# Fitting a minibinder to an Ltp-like lipoprotein

A tyrosine sits on a loop of the target, offering its backbone to one of the binder's strands and lying against the binder's loop and helix as well. It belongs to a putative host cell surface-exposed lipoprotein with an Ltp-like helix-turn-helix region. All structures and binding outcomes here are predictions from modelled complexes, not measurements.

The target sequence: MSTDSNSNSNTNTSNTNTTPSAEQATEVKAEDTSVPKEYKSALNKAASYANTMHMSKRGVYDQLVSDYGEKFSAEAAQYAIDNVKADWNANALAKAKNYQNTMNMSPAAIHDQLTSEYGEKFTQAEADYAIQHLND

The starting binder, 67 residues long: MEEPINKLMELEDKNGKKYYVSVDAIKSGDEVRIIRISIYNPSELDEESVKEIAEKAVKRFLEEVKQ

Here is the predicted structure of the unmutated complex.
Amino acid sequence: MSTDSNSNSNTNTSNTNTTPSAEQATEVKAEDTSVPKEYKSALNKAASYANTMHMSKRGVYDQLVSDYGEKFSAEAAQYAIDNVKADWNANALAKAKNYQNTMNMSPAAIHDQLTSEYGEKFTQAEADYAIQHLND
Amino acid sequence: MEEPINKLMELEDKNGKKYYVSVDAIKSGDEVRIIRISIYNPSELDEESVKEIAEKAVKRFLEEVKQ
């Protein structure tokens, strides 16, 4: 008697592409594909902050480690900003356009806001990029 | 589903000095969580002014979102 119901598996959750394969991975260090879960969580949060909120790299890091934010370890936050796929120049430009269009701020004031430690915390190069492209 | 929200505002401290402020938050249903507050002022900020402006920014942001 075999009433084995089909155990329709929970198919693999969200079918991640199987990694590009082990043959390349050996060059990268017989990778332990098992990244600590805290690091993966931090990376996911970093992607959200960077790509949906257009935050700077430093701003994302600070939010990830902050006791008033996500409270990740410094190592997890560093892993996250090192691995997140984000265009930091584009983020600076998006913020700059928002300041210009919403608050009518001058390019010089926007540059200051983009680089300020109490502001957006972009690098000088990122803010320069944003100002150069503000009217594109 | 979580929705990012950004609000820009102009605030004054008790001395009449003006600041541009950006508030980033996430809205999920009826809940709103402020992620960070970015404060611009062309002159040097002091800690007391930053605290005062951040508190005003939180209050105004929450009033605007609840409306």

That tyrosine is the target's Tyr118, and the rest of the site mixes methionines, more tyrosines and polar residues. Each step alters the best binder so far, the incumbent, and is judged against it. Changes such as L8V always refer to the binder.

## Step 1: L8V, R36K and S38R

On the binder's first strand, Leu8 rests against the target's Asn98, Tyr99, Thr102 and Met103. On the third, Arg36 touches target Met55 and forms a salt bridge with Glu120, while both Arg36 and Ser38 hydrogen-bond to the target's Gly119 backbone.

With valine, lysine and arginine in their places, predicted binding is far weaker, and the binder finds no reliable placement. The long arginine may crowd the target loop, but no single change can be blamed.

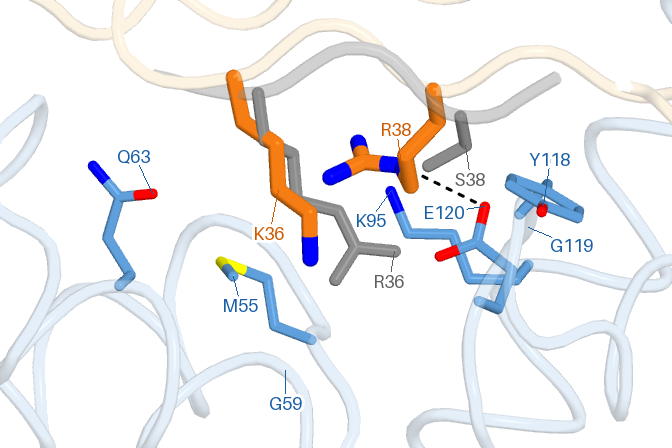
R36K and S38R near target Met55, Gly119 and Glu120, with old side chains gray, new ones orange and target residues blue. Throughout, dashed lines are the polar contacts of just the one model drawn; a bond that most other predictions lack is treated as absent in the text.

## Step 2: A25F

Ala25, on the binder's second strand, only grazes target Met53. Phenylalanine brings a large predicted loss and leaves the docking uncertain. The ring may disturb the binder's own packing, though so faint a starting contact explains little.

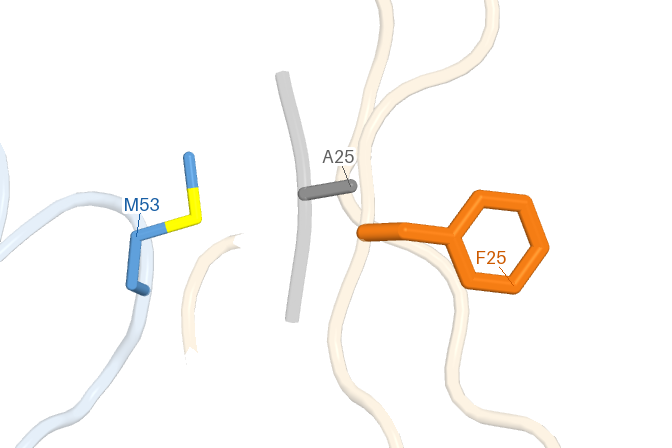
A25F beside target Met53.

## Step 3: S38A

The binder's Ser38 lies against target Gly119 and hydrogen-bonds to its backbone. Alanine removes the hydroxyl, and predicted binding is far stronger. This design becomes the incumbent.

Ala38 keeps the Gly119 contact without the hydrogen bond. A hydroxyl must shed water to enter an interface, and here the bond may not repay that cost. Glycine lets a partner come very close, which probably suits a methyl group.

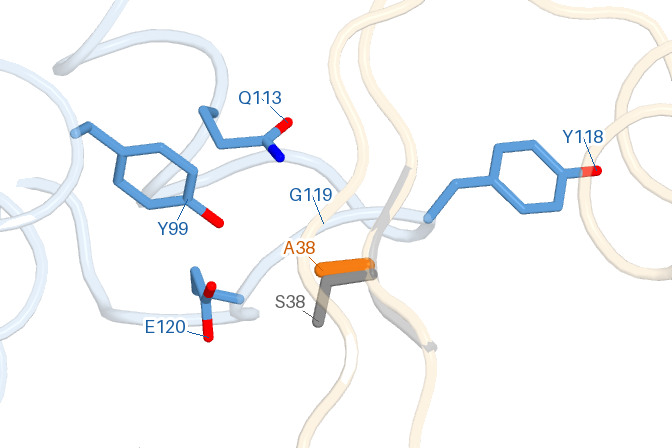
S38A with target Tyr118, Gly119 and Glu120.

## Step 4: Y40M

In the incumbent, Tyr40 on the third strand spreads across the target's Met105, Ala109, Asp112 and Gln113. It hydrogen-bonds to Asp112 and, through its backbone, to Gln113. With methionine here, the modelled interface deteriorates sharply.

Met40 retains the other contacts but loses Asp112, and binder Tyr20 parts from target Met105. A flexible chain seems a poor substitute for a broad ring with a polar tip.

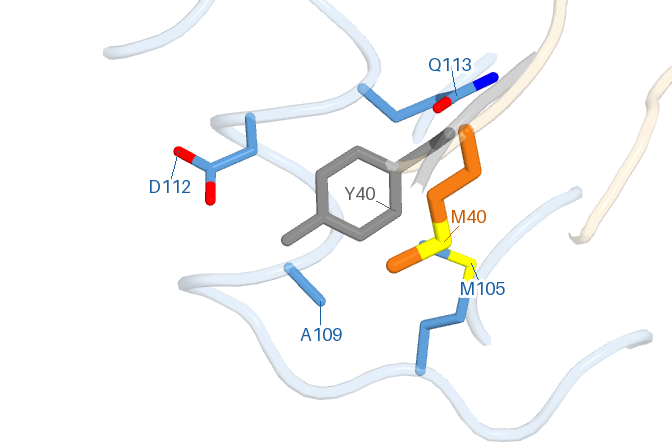
Y40M among target Met105, Ala109, Asp112 and Gln113.

## Step 5: Y40E

The same binder tyrosine, spanning target Met105 to Gln113, now becomes glutamate. The predicted loss is large.

Glu40 holds on to Gln113 but leaves Met105 and Ala109, and it puts a negative charge near the target's Asp112. Binder Pro4 also slips off target Thr52. Charge repulsion probably adds to the cost of removing the ring.

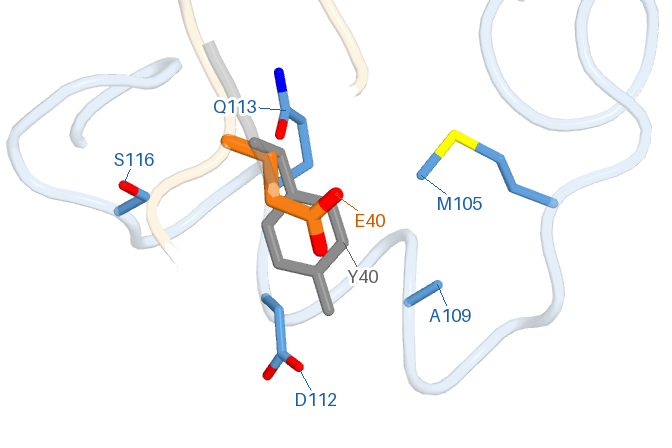
Y40E near target Ala109, Asp112 and Gln113.

## Step 6: S22F

Ser22, on the binder's second strand, sits against target Tyr99. Phenylalanine is predicted to weaken binding greatly, and no dependable complex emerges. Aromatic rings can stack well, but a space that accommodates serine may be too shallow for one.

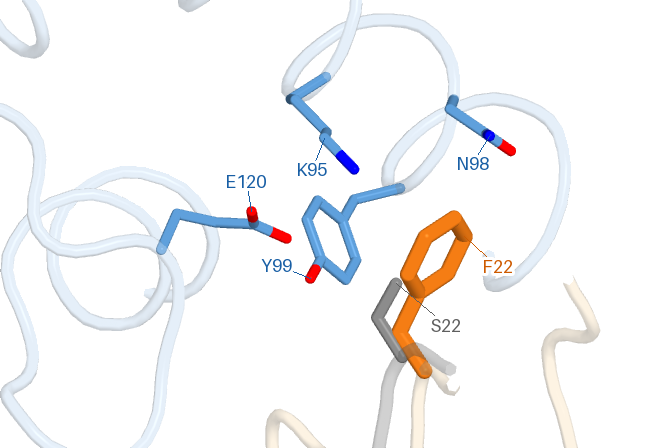
S22F facing target Lys95, Asn98 and Tyr99.

## Step 7: I35F

The binder's Ile35, on the third strand, nestles among target Tyr49, Met53 and Gln63. With phenylalanine, predicted binding is much weaker.

The ring meets the same residues, but its neighbours shift: binder Ile26 loses target Met53 while Pro4 gains it. Like-charge pairs also separate, including binder Asp24 and target Glu120, without rescuing the design. The extra bulk plausibly changes how the sheet sits.

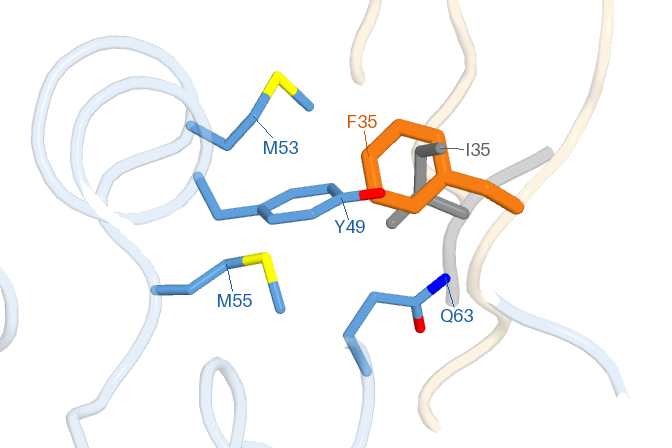
I35F with target Tyr49, Met53, Met55 and Gln63.

## Step 8: Y20G

Tyr20, on the binder's second strand, covers target Met103 and Met105. Glycine removes the side chain altogether, for a heavy predicted loss and no well-defined binding position. The methionines probably need a hydrophobic partner, and glycine's flexibility may also loosen the strand.

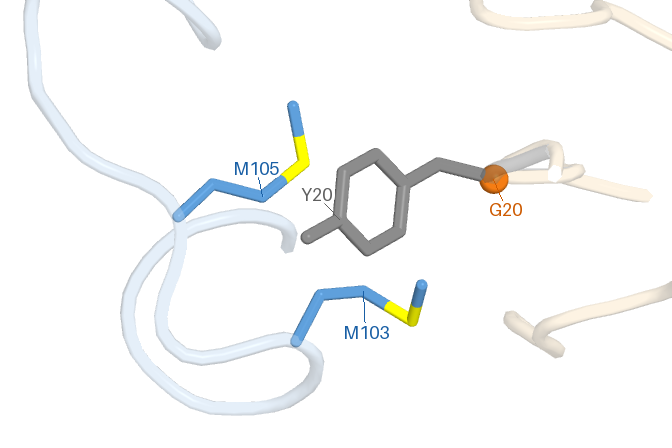
Y20G opposite target Met103 and Met105.

## Step 9: R36Q

The binder's Arg36 touches target Met55, hydrogen-bonds to the Gly119 backbone and pairs with Glu120, but it also lies near the positively charged Lys95. Glutamine is predicted to strengthen binding, so R36Q joins S38A in the incumbent.

Gln36 keeps Met55 and hydrogen-bonds to Glu120, giving up the salt bridge and the Gly119 bond. Binder Ile35 now reaches target Met55 and Ala38 reaches Glu120, although Pro4 eases away from Thr52. A shorter, neutral side chain may avoid repulsion from Lys95 and let the strand settle closer.

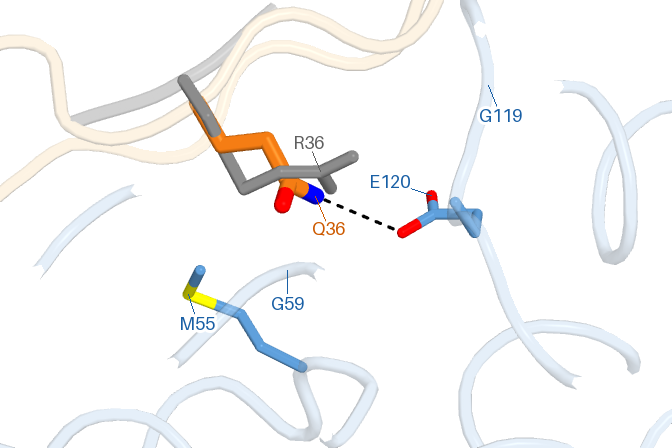
R36Q with target Met55, Gly119 and Glu120.

## Step 10: E47D

Glu47, in the binder's helix, just brushes target Tyr118. Shortening it to aspartate leaves predicted binding essentially unchanged, and the incumbent stays. Asp47 does hydrogen-bond to Tyr118, but a bond at the rim, competing with water, may be worth little.

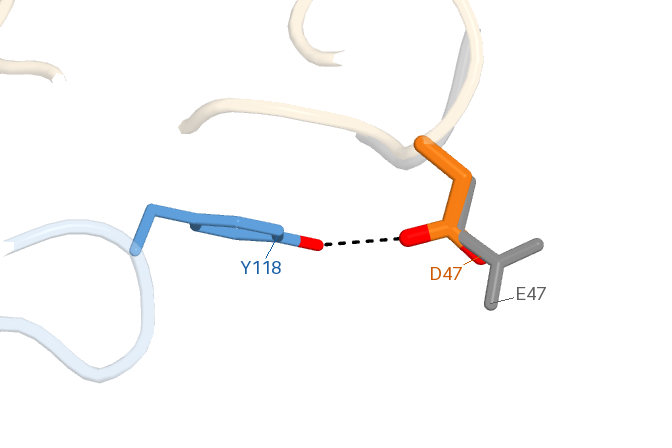
E47D beside target Tyr118.

## Step 11: Y40L

Binder Tyr40 still lies across target Met105, Ala109, Asp112 and Gln113. When leucine takes its place, the modelled interface deteriorates markedly.

Leu40 touches Asp112 and Gln113 and preserves the backbone bond, but it misses Met105 and Ala109 and cannot hydrogen-bond through its side chain. As with methionine, hydrophobicity alone appears insufficient.

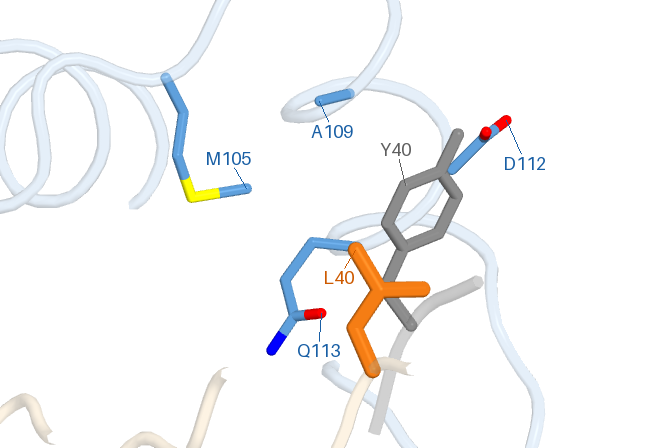
Y40L among target Met105, Ala109, Asp112 and Gln113.

## Step 12: A38W

The binder's Ala38 tucks against target Gly119 and Glu120. Tryptophan makes predicted binding far weaker, with no convincing way to dock. Its double ring probably cannot fit where the strand runs so near the target loop.

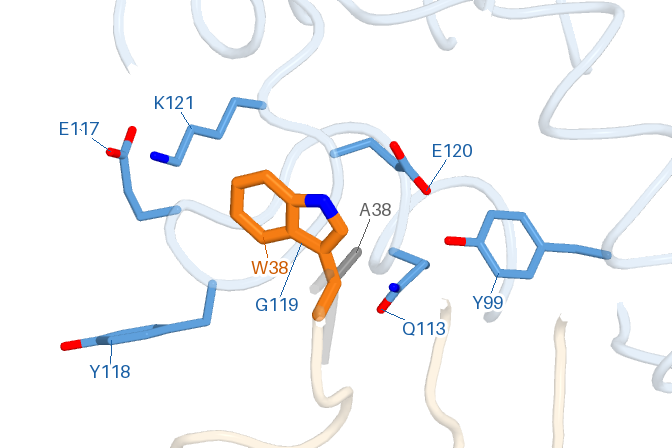
A38W by target Tyr118, Gly119 and Glu120.

## Step 13: P4K, I35F and Y40S

Pro4, on the binder's first strand, makes glancing contact with target Thr52 and Met53. Ile35 sits among target Tyr49, Met53, Met55 and Gln63, and Tyr40 covers the patch around Ala109. Lysine, phenylalanine and serine together give a large predicted loss.

Lys4 leans more fully on Thr52 and Met53, and Phe35 keeps the isoleucine's partners. Ser40 hydrogen-bonds to Gln113 but abandons the rest of its patch. Earlier results make positions 35 and 40 likely culprits, while the lysine's own effect stays unknown.

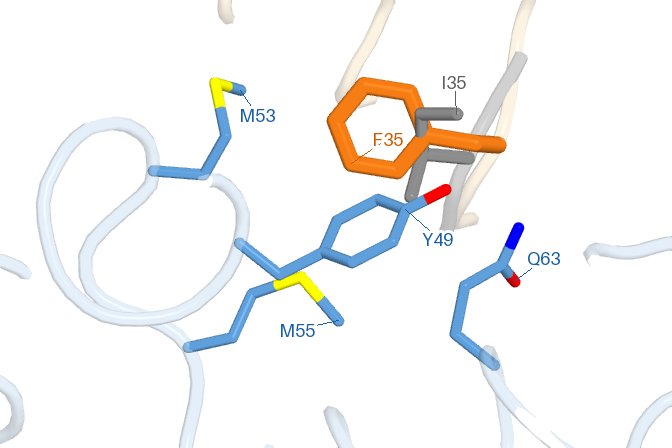
I35F with target Tyr49, Met53, Met55 and Gln63.

## Step 14: L8K

The binder's Leu8 lies along a target helix, touching Asn98, Tyr99, Thr102 and Met103. Lysine is predicted to weaken binding substantially.

Lys8 loses Thr102 and hydrogen-bonds to Asn98, while binder Asn6 loses its own bond to that residue. One bond merely replaces another, and a charge now sits by a largely nonpolar surface that probably prefers leucine.

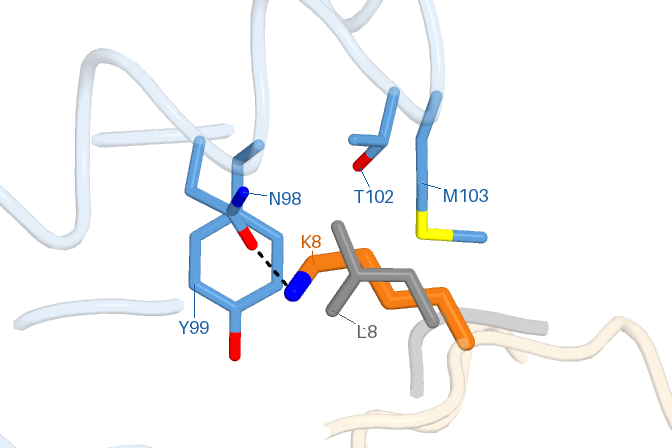
L8K along target Asn98, Tyr99, Thr102 and Met103.

## Step 15: I35Q

Binder Ile35, enclosed by target Tyr49, Met53, Met55 and Gln63, becomes glutamine. The predicted loss is severe, and the binder's placement turns uncertain. An amide likely suits these mostly oily surroundings poorly. Together with I35F, this suggests that both shape and hydrophobicity matter here.

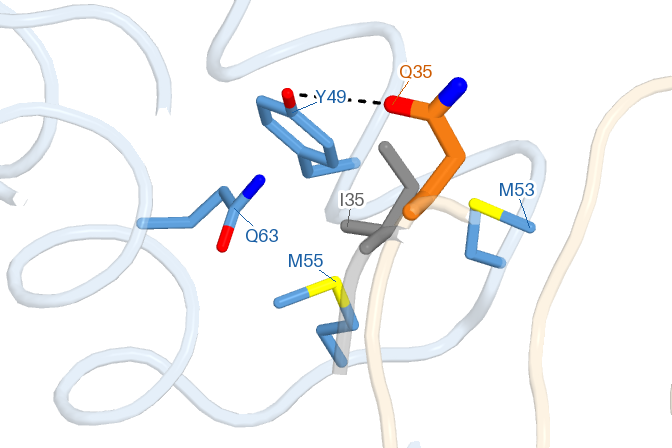
I35Q amid target Tyr49, Met53, Met55 and Gln63.

## Step 16: A38F

Phenylalanine replaces the binder's Ala38, next to target Gly119 and Glu120. Predicted binding is much weaker, and the complex cannot be modelled with confidence. As with tryptophan, the simplest reading is a lack of room.

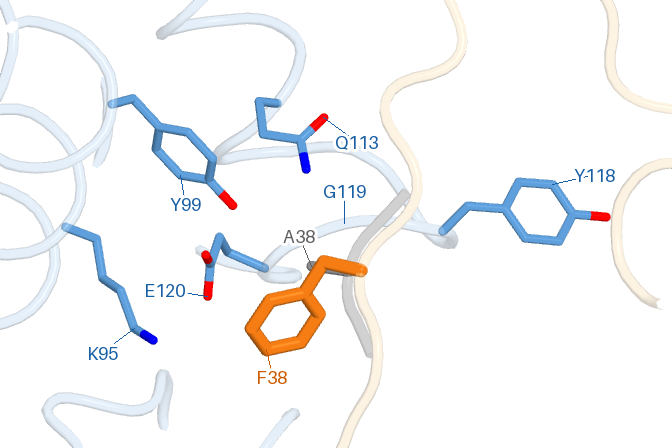
A38F near target Tyr99, Gly119 and Glu120.

## Step 17: I39L

Ile39, on the binder's third strand, forms a backbone-to-backbone hydrogen bond with target Tyr118. Leucine makes no appreciable difference to predicted binding and is not carried forward. It keeps the bond and adds a contact with the tyrosine. The main chain, which both residues share, probably does most of the work.

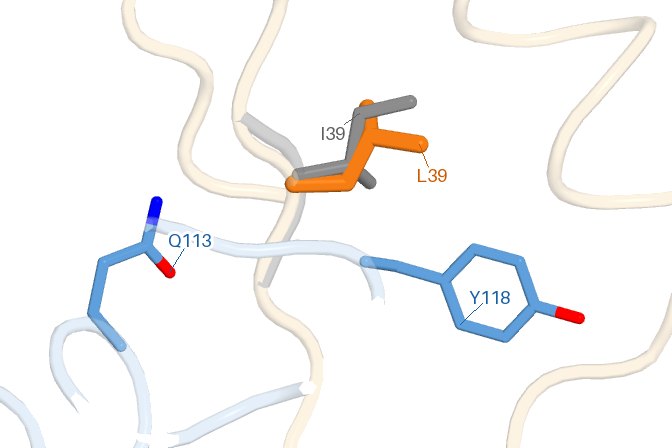
I39L with target Gln113 and Tyr118.

## Step 18: Y20F, S22F and Y40Q

The binder's Tyr20 covers target Met103 and Met105, Ser22 meets Tyr99, and Tyr40 extends over Ala109 to Asp112. With phenylalanine at the first two positions and glutamine at the third, the modelled interface deteriorates badly and has no trustworthy arrangement.

S22F had that effect alone, and every earlier replacement of Tyr40 was costly, so little can be inferred about Y20F.

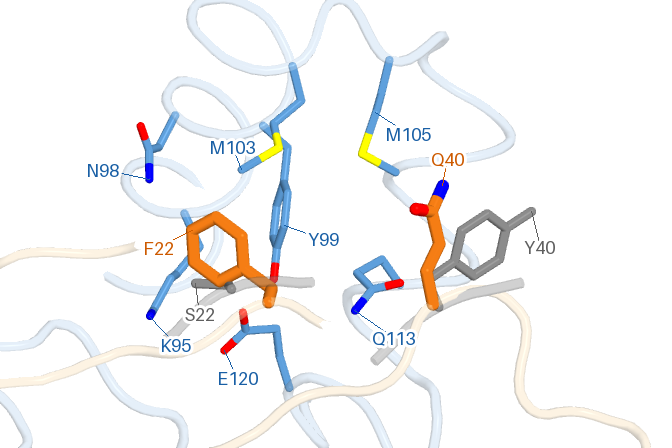
Y40Q and S22F with target Tyr99, Met105 and Gln113.

## Step 19: Y20I, L45P and E47A

Binder Tyr20 rests on target Met103 and Met105. Leu45, in the binder's loop, leans on target Tyr118, which Glu47 scarcely reaches. Isoleucine, proline and alanine together bring a predicted gain, and all three enter the incumbent.

Ile20 keeps both methionines and adds target Tyr99. Pro45 stays against Tyr118, and Ala47 remains marginal. Isoleucine suits a strand and proline may stiffen the loop, but the credit cannot be divided among the changes.

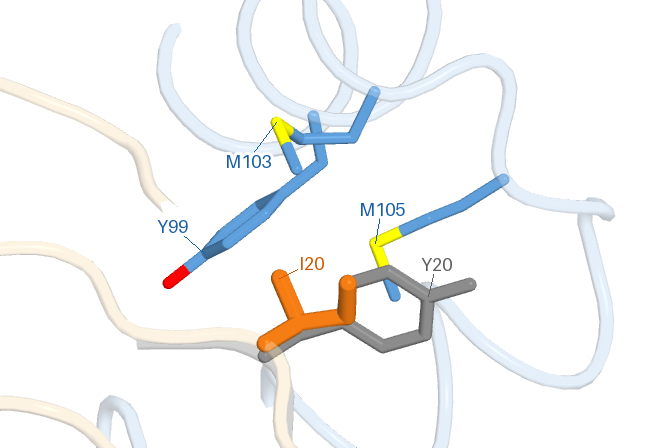
Y20I with target Tyr99, Met103 and Met105.

## What this target wants from a binder

The best design carries Y20I, R36Q, S38A, L45P and E47A. Its interface is modelled with confidence, and its predicted binding is far stronger than the starting binder's.

Its sequence: MEEPINKLMELEDKNGKKYIVSVDAIKSGDEVRIIQIAIYNPSEPDAESVKEIAEKAVKRFLEEVKQ

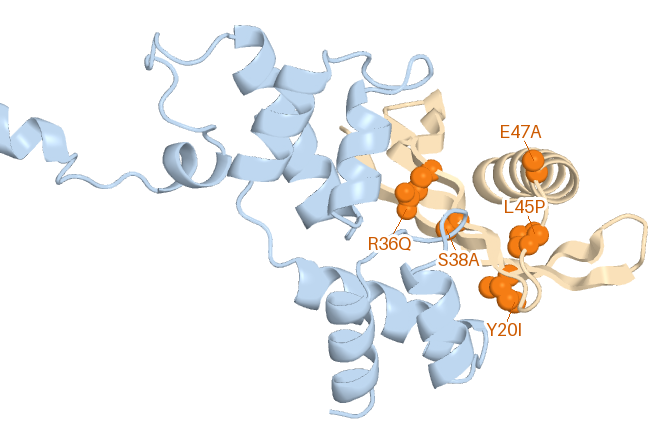
The whole final complex, with the target pale blue, the binder pale orange and side chains that differ from the start as orange spheres.

The predictions favor a closely fitted third strand. On the binder, that means isoleucine at 35 for the target's Tyr49, Met53 and Met55, neutral glutamine at 36 for Glu120, and a small alanine at 38 against Gly119. Position 39 supplies a backbone bond to target Tyr118 and accepts isoleucine or leucine. Tyrosine at 40 outperforms every replacement tried, probably through its shape and reach over target Ala109, Asp112 and Gln113, since its Asp112 hydrogen bond appears in only some models.

On the other strands, the predictions favor hydrophobic side chains, Leu8 and Ile20, against the target surface of Tyr99, Met103 and Met105, with a small residue at 22. Binder Asp24 and Arg33 form salt bridges with target Lys95 and Glu70, though neither was varied. Position 47 appears tolerant.

The changes to avoid, by these predictions, are bulky rings at binder positions 22, 25, 35 and 38, lysine at 8, glutamine at 35, glycine at 20, and any of the tested substitutes for Tyr40. Across this site, a snug modelled fit seems to count for more than an added hydrogen bond.